# Editing a minibinder against a bacterial SnoaL-like protein

How can a small protein grip a site where greasy side chains lie among amides and charges? It must cover the nonpolar surface while leaving polar groups with partners or water. Here the target is a bacterial SnoaL-like domain-containing protein, and the binder has 63 residues.

Target sequence: MKCTVVILLGLFLAGCEPAKVDTAAETAAVNAVLDSYMQAVVNEDMEAYSENVAHDAAMVNFGGFGDPISGWAALQDVMEQQNAALSETHIEVRDLDIHVSPDGKLAWATCLWTLTAKMGEDPITLSLRCTWVLEKRADKWVIVHFHKSMAAG

Starting binder: MMVLSKKKKKQLRKILKEKGGELTQAQINVLEFILKNSKDDDSDKPLTEEEILNILKMPFFPI

Here is the predicted structure of the unmutated complex.
């Protein structure tokens, strides 16, 4: 009898426990978004690209070259220019590593890309170090920032 | 790493030499990066004007 009262009182005094985050499920969901993003880059599919990336005006992204890309409208424009200039894009992904925050609302990921494509008839191979930051918004993961770099030669 | 013919690289060096004052610093940096990090091939086709314009747009590509 005393154990039952202590258990009930302990639950009452501790309040409600927060909802448990399923980190494996969230990691798999983040992985699916990154796969869809990479397939959109390969396929030059701006509809799929748009679905995986935030549309914030204040969003900043760092491409492998050039200046920071401020906002979705600028990112969409430069992705359309890239898609028009490249063909036969392929991405080999290595060392994909995904981290989800304890509350399941923020994630980051890193990997290495070997990206191949053609610009006209000329083959291009880029070795990129990739970082993404993602937020969970309305039960969907979206990329809110990416940073891609190449080693200085 | 990019693959370009010696003829195409010569065209890019000529652009840097003759028109470098008309390029942004980002465009200069990309051209120098391409020239430093490209392999040769044996093609004797030159770059077309469209290909040159696309190379000059590369600083803006998110990749």

All structures and binding changes are computed predictions, not measurements. Each trial edits the binder and is compared with the reference, the best design so far.

## Trial 1: L47->F

Q: With L47->F, is the predicted complex more or less stable?

A: About equally stable. The ring, like the leucine before it, only grazes target D122 from a loop. Binder V3 loses its contacts with target P123. The starting design remains the reference.

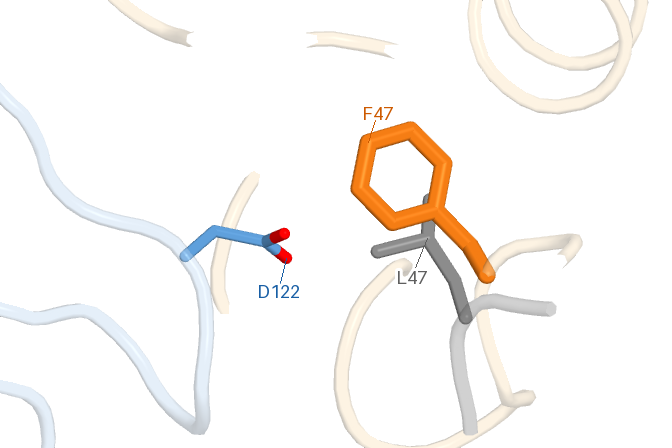
L47->F near target D122, with the old side chain gray, the new one orange and target residues blue, as in all close-ups. Here and below, any dashes link polar atoms that lie close in one sampled model; a bond that most other predictions lack is treated as absent in the text.

## Trial 2: F61->Y

Q: Any predicted binding penalty from F61->Y?

A: Yes, a large one, so the edit is dropped. Binder F61 lies against target Q81, Q82 and A85, whereas the tyrosine variant cannot be placed reliably. The added hydroxyl may lack room or a hydrogen-bond partner.

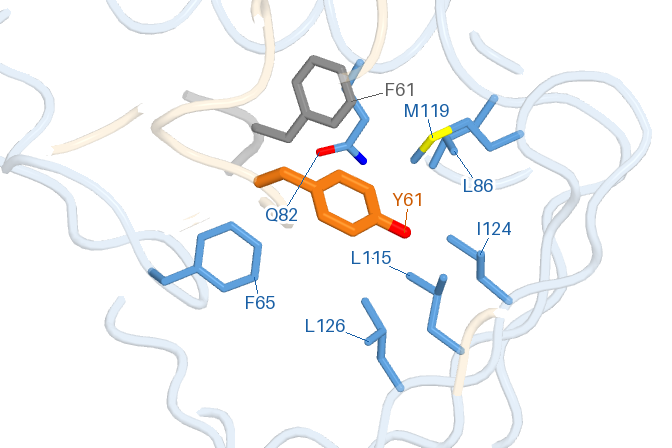
F61->Y with target F65, Q82, L86 and L115.

## Trial 3: V3->E, K57->R, I63->L

Q: Is modelled binding tighter or looser after V3->E, K57->R and I63->L?

A: Neither, really, and none is kept. Binder E3 preserves the backbone hydrogen bond to target P123, and R57 stays as marginal to target Q81 as lysine was. The terminal L63 retains isoleucine's contacts and adds side-chain contact with target F65 and Q82, without net benefit.

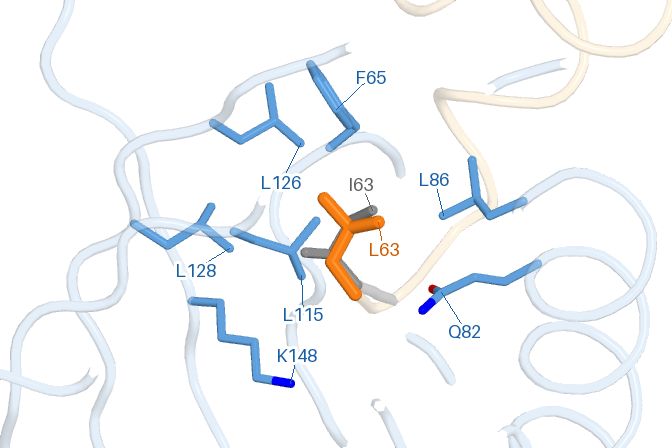
I63->L among target F65, Q82, L126, L128 and K148.

## Trial 4: L4->E, N54->D, I63->Y

Q: How would a binder carrying L4->E, N54->D and I63->Y fare?

A: Likely worse than the reference, which stays. Its position on the target is uncertain. The edits put acids where binder L4 met target D122 and N54 met A85 and M119, plus a bulky ring where I63 met L126 and L128. Repulsion, buried charge or crowding could each contribute.

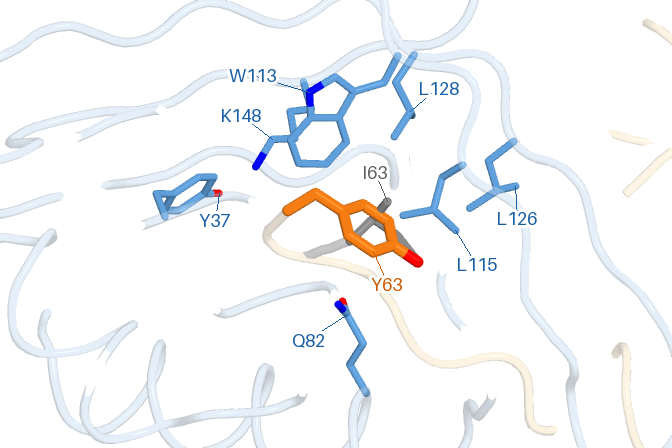
I63->Y with target Y37, W113, L126 and L128.

## Trial 5: K6->P, V30->L, E51->I

Q: Do K6->P, V30->L and E51->I make the predicted complex more or less stable?

A: More stable, and all three enter the reference. In the binder's third helix, E51 sat near the like charge of target D122; I51 instead meets nonpolar M119. That is a plausible reason, though no trial isolates it. Binder L30 keeps valine's contact with target F65, position 6 makes no lasting contact either way, and M1 gains contact with target L126.

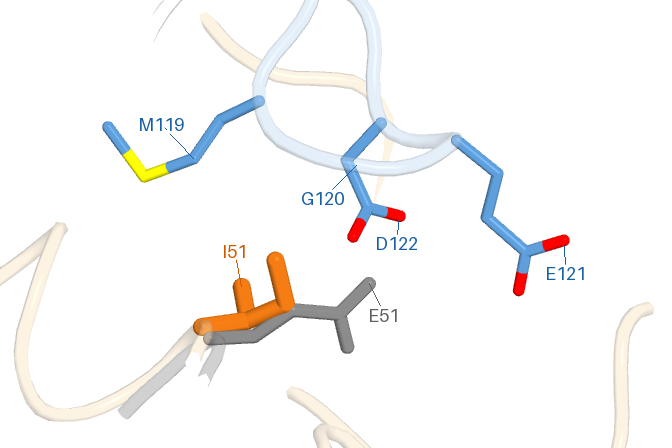
E51->I beside target M119 and D122.

## Trial 6: N54->Q

Q: Does N54->Q carry a predicted binding penalty?

A: Yes, so asparagine stays. Both amides rest against target A85 and M119, and the contacts leave the loss unexplained. The longer side chain may fit less comfortably.

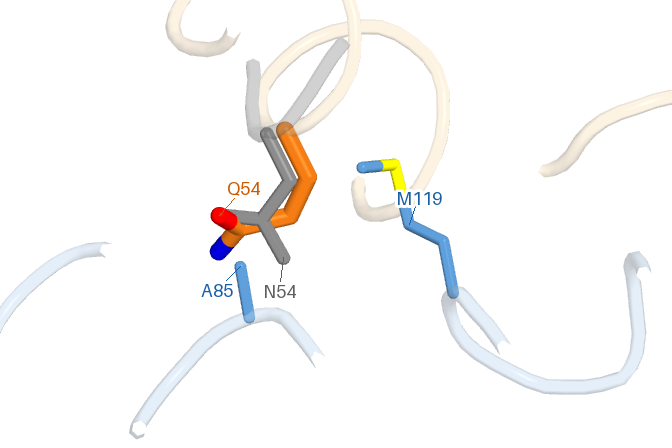
N54->Q beside target A85 and M119.

## Trial 7: N29->A

Q: Should we expect tighter or looser binding after N29->A?

A: Looser, in the prediction, and the edit is discarded. Neither residue holds a steady target contact from the second helix. Binder M1 loses its contact with target L126, so the effect may be indirect.

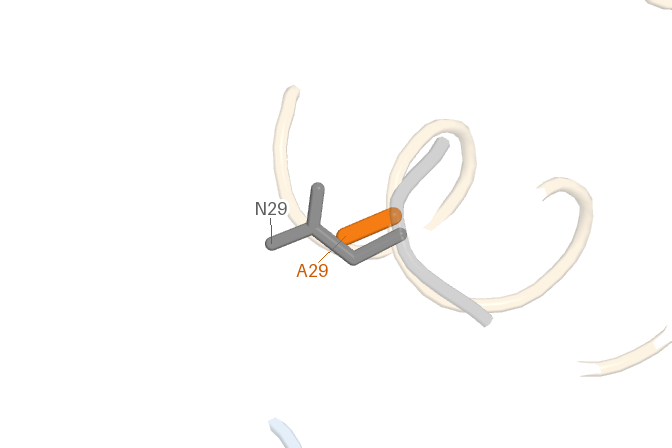
N29->A, with no target residue close enough to draw.

## Trial 8: M2->V

Q: Were the binder to carry M2->V, how would it fare?

A: Likely far worse than the reference, which stands. Binder M2 lies along target D122 and I124; with valine, no dependable arrangement emerges. A short, branched side chain may lack methionine's reach.

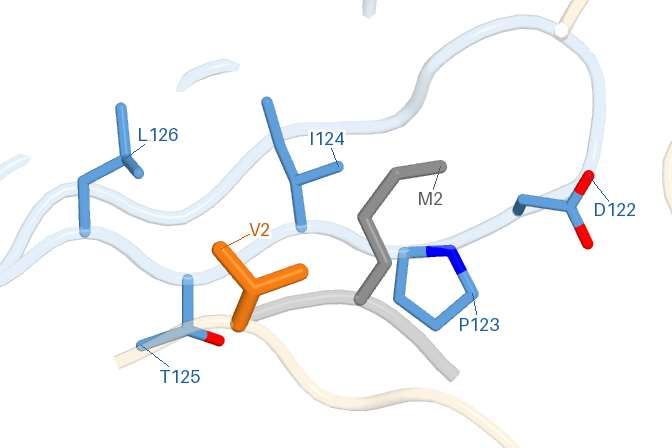
M2->V along target D122 through L126.

## Trial 9: M1->I, L4->R, A26->M

Q: With M1->I, L4->R and A26->M, is the modelled complex more or less stable?

A: Much less stable, and all are dropped. In the reference, binder M1 forms a backbone hydrogen bond with target T125 and touches L126, while L4 and A26 just skim target D122 and G66, respectively. The variant's docking is unresolved, and no single edit can be blamed.

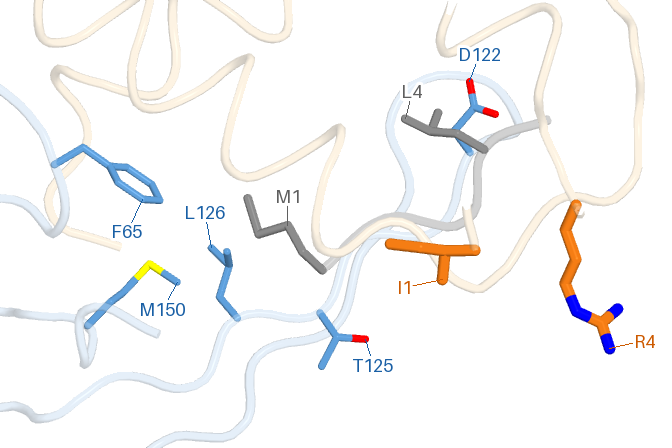
M1->I and L4->R laid onto the earlier design's pose, with target D122, T125 and L126.

## Trial 10: F60->D

Q: Any predicted binding penalty from F60->D?

A: None; it is a large bonus, and D60 joins the reference. At the end of the third helix, F60 only brushed target V78. Aspartate brushes I69 and V78, and binder L4 settles against target D122. These contacts hardly explain the gain; perhaps an underused ring gives way to a group better suited to water.

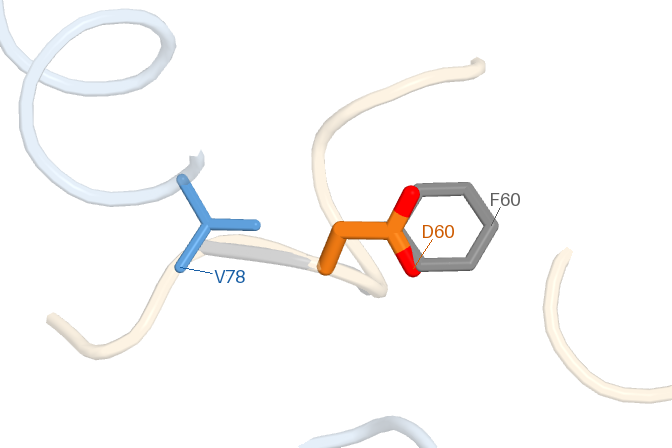
F60->D near target V78.

## Trial 11: I51->P, N54->D, P62->V

Q: Is predicted binding tighter or looser after I51->P, N54->D and P62->V?

A: Far looser, so the reference holds. No trustworthy complex results. Binder P62 had nestled among target I69, L75, V78, M79, Q82 and F146, and valine may fit differently. Proline at 51 could also distort the helix, and D54 adds charge where asparagine met target M119. These effects cannot be separated.

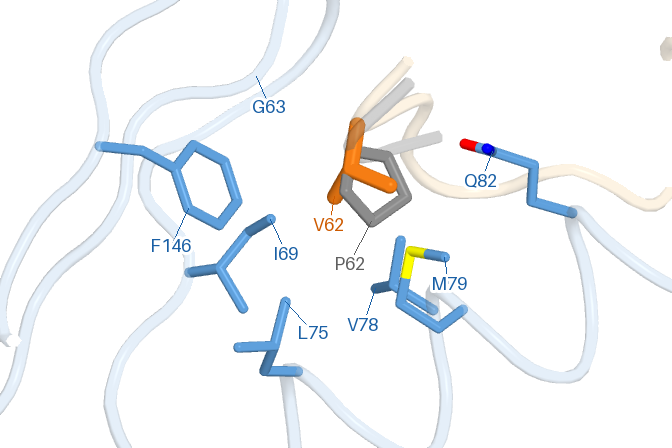
P62->V among target I69, L75, V78, M79 and F146.

## Trial 12: F33->Y

Q: How would a binder with F33->Y fare against the target?

A: Likely on par with the reference, which keeps phenylalanine. Either ring in the second helix leans on target M150. Unlike position 61, this spot seems to accommodate a hydroxyl.

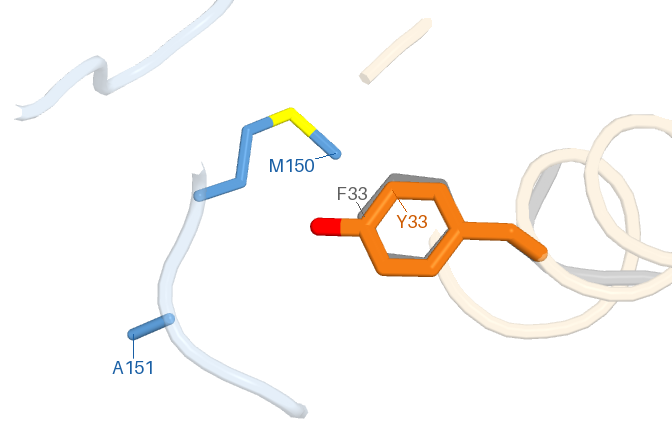
F33->Y near target M150 and A151.

## Trial 13: V3->P

Q: If V3->P goes in, is the computed complex more or less stable?

A: About equally stable, and valine stays. Proline still touches target P123 but, lacking a backbone NH, loses the hydrogen bond. Binder L4 and K8 also lose close contact with target D122, as does I55 with M119. These interactions appear dispensable here.

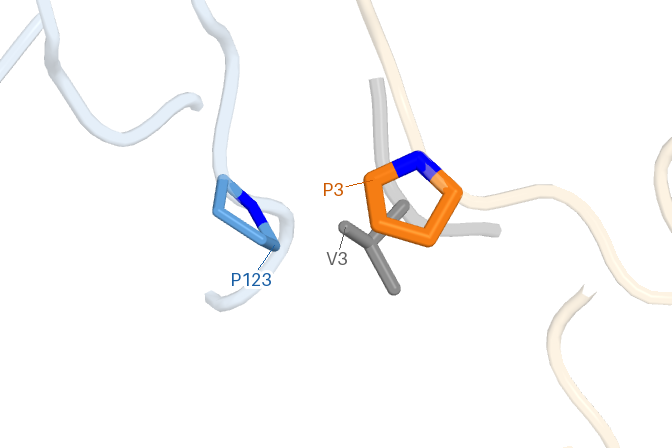
V3->P beside target P123.

## Trial 14: L30->I

Q: Is a binding penalty expected from L30->I?

A: None is predicted, and no bonus either, so leucine stays. Both isomers meet target F65, suggesting that nonpolar contact matters more here than branching.

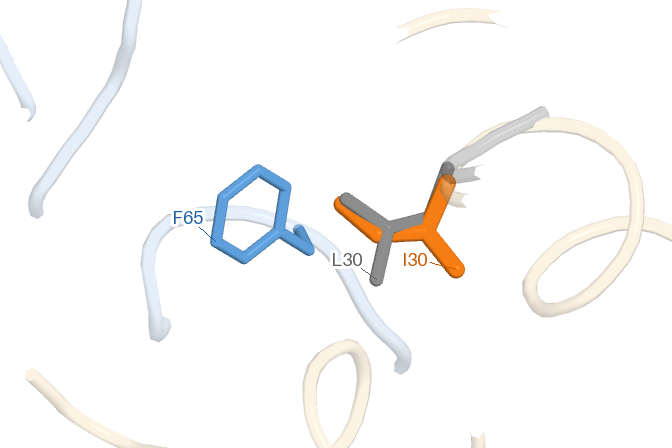
L30->I beside target F65.

## Trial 15: L4->M

Q: Tighter or looser predicted binding after L4->M?

A: Looser, and the edit is set aside. Methionine does not sustain leucine's contact with target D122, and binder K8 no longer nestles against that residue. Similar losses cost nothing overall in trial 13, so they are an incomplete explanation.

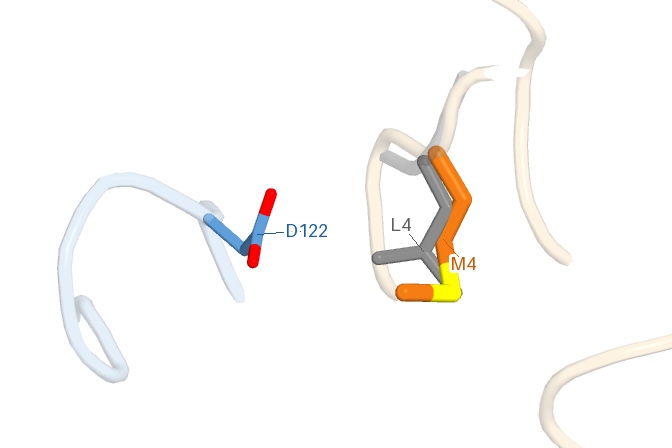
L4->M near target D122.

## Trial 16: L47->Q

Q: Were the binder to carry L47->Q, how would it fare?

A: Likely far worse than the reference, which is unchanged. Binder L47 scarcely reaches target D122, yet the glutamine variant has no clear placement. A nonpolar residue here may support the binder's own fold.

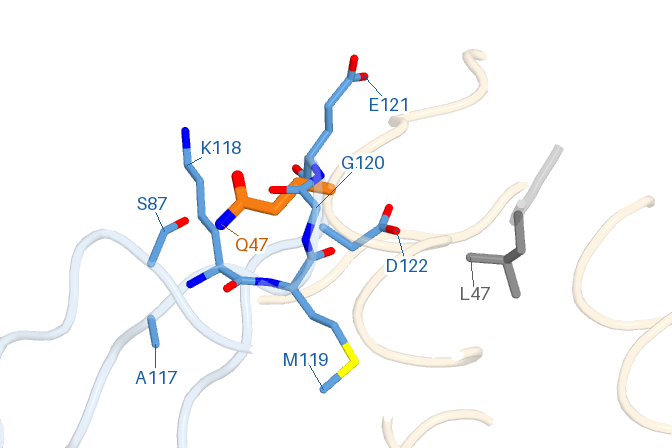
L47->Q laid onto the earlier design's pose, near target M119 and D122.

## Trial 17: L47->F

Q: With L47->F in the current reference, is the predicted complex more or less stable?

A: More stable, and the edit is kept. The ring now rests against target D122, although binder V3 loses its contacts with target P123 and L4 with D122. This edit was neutral in trial 1, so its value evidently depends on the edits adopted since.

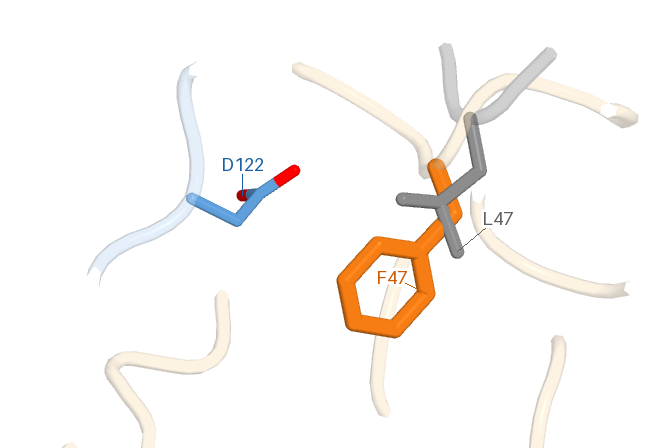
L47->F near target D122.

## The resulting design

The best design carries K6->P, V30->L, L47->F, E51->I and F60->D. Its interface is modelled with confidence, and it is predicted to bind far better than the start.

Final binder: MMVLSPKKKKQLRKILKEKGGELTQAQINLLEFILKNSKDDDSDKPFTEEIILNILKMPDFPI

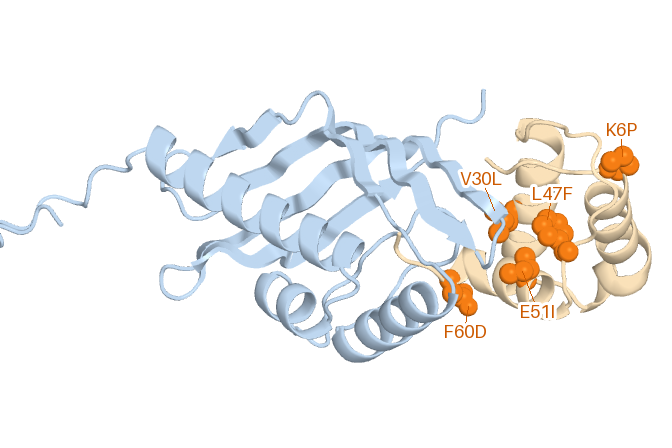
The whole final complex, with the target pale blue, the binder pale orange and side chains that differ from the start as orange spheres.

## What this target wants

The predictions favor a mostly nonpolar binder surface secured by backbone hydrogen bonds. At the binder's C-terminus, F61 covers target Q81, Q82 and A85, P62 fills a largely hydrophobic hollow, and an aliphatic residue at 63 meets L126 and L128. The backbone of binder P59 bonds to target G66, and that of I63 to Q82 and K148. At the other end, binder M1 pairs with target T125, M2 reaches I124, and K8 forms a salt bridge with D122.

Between them, the favored binder has leucine or isoleucine at 30 for target F65, and an aromatic ring at 33 for M150. I51 and the compact N54 meet target M119, while M58 meets F65, I124 and L126. With these in place, phenylalanine suits 47 and aspartate suits the peripheral position 60.

The predictions disfavor tyrosine at 61, valine at 2, methionine at 4, alanine at 29 and glutamine at 47 or 54. Acids near target D122 or M119 also look unfavorable, though that evidence comes only from combined edits.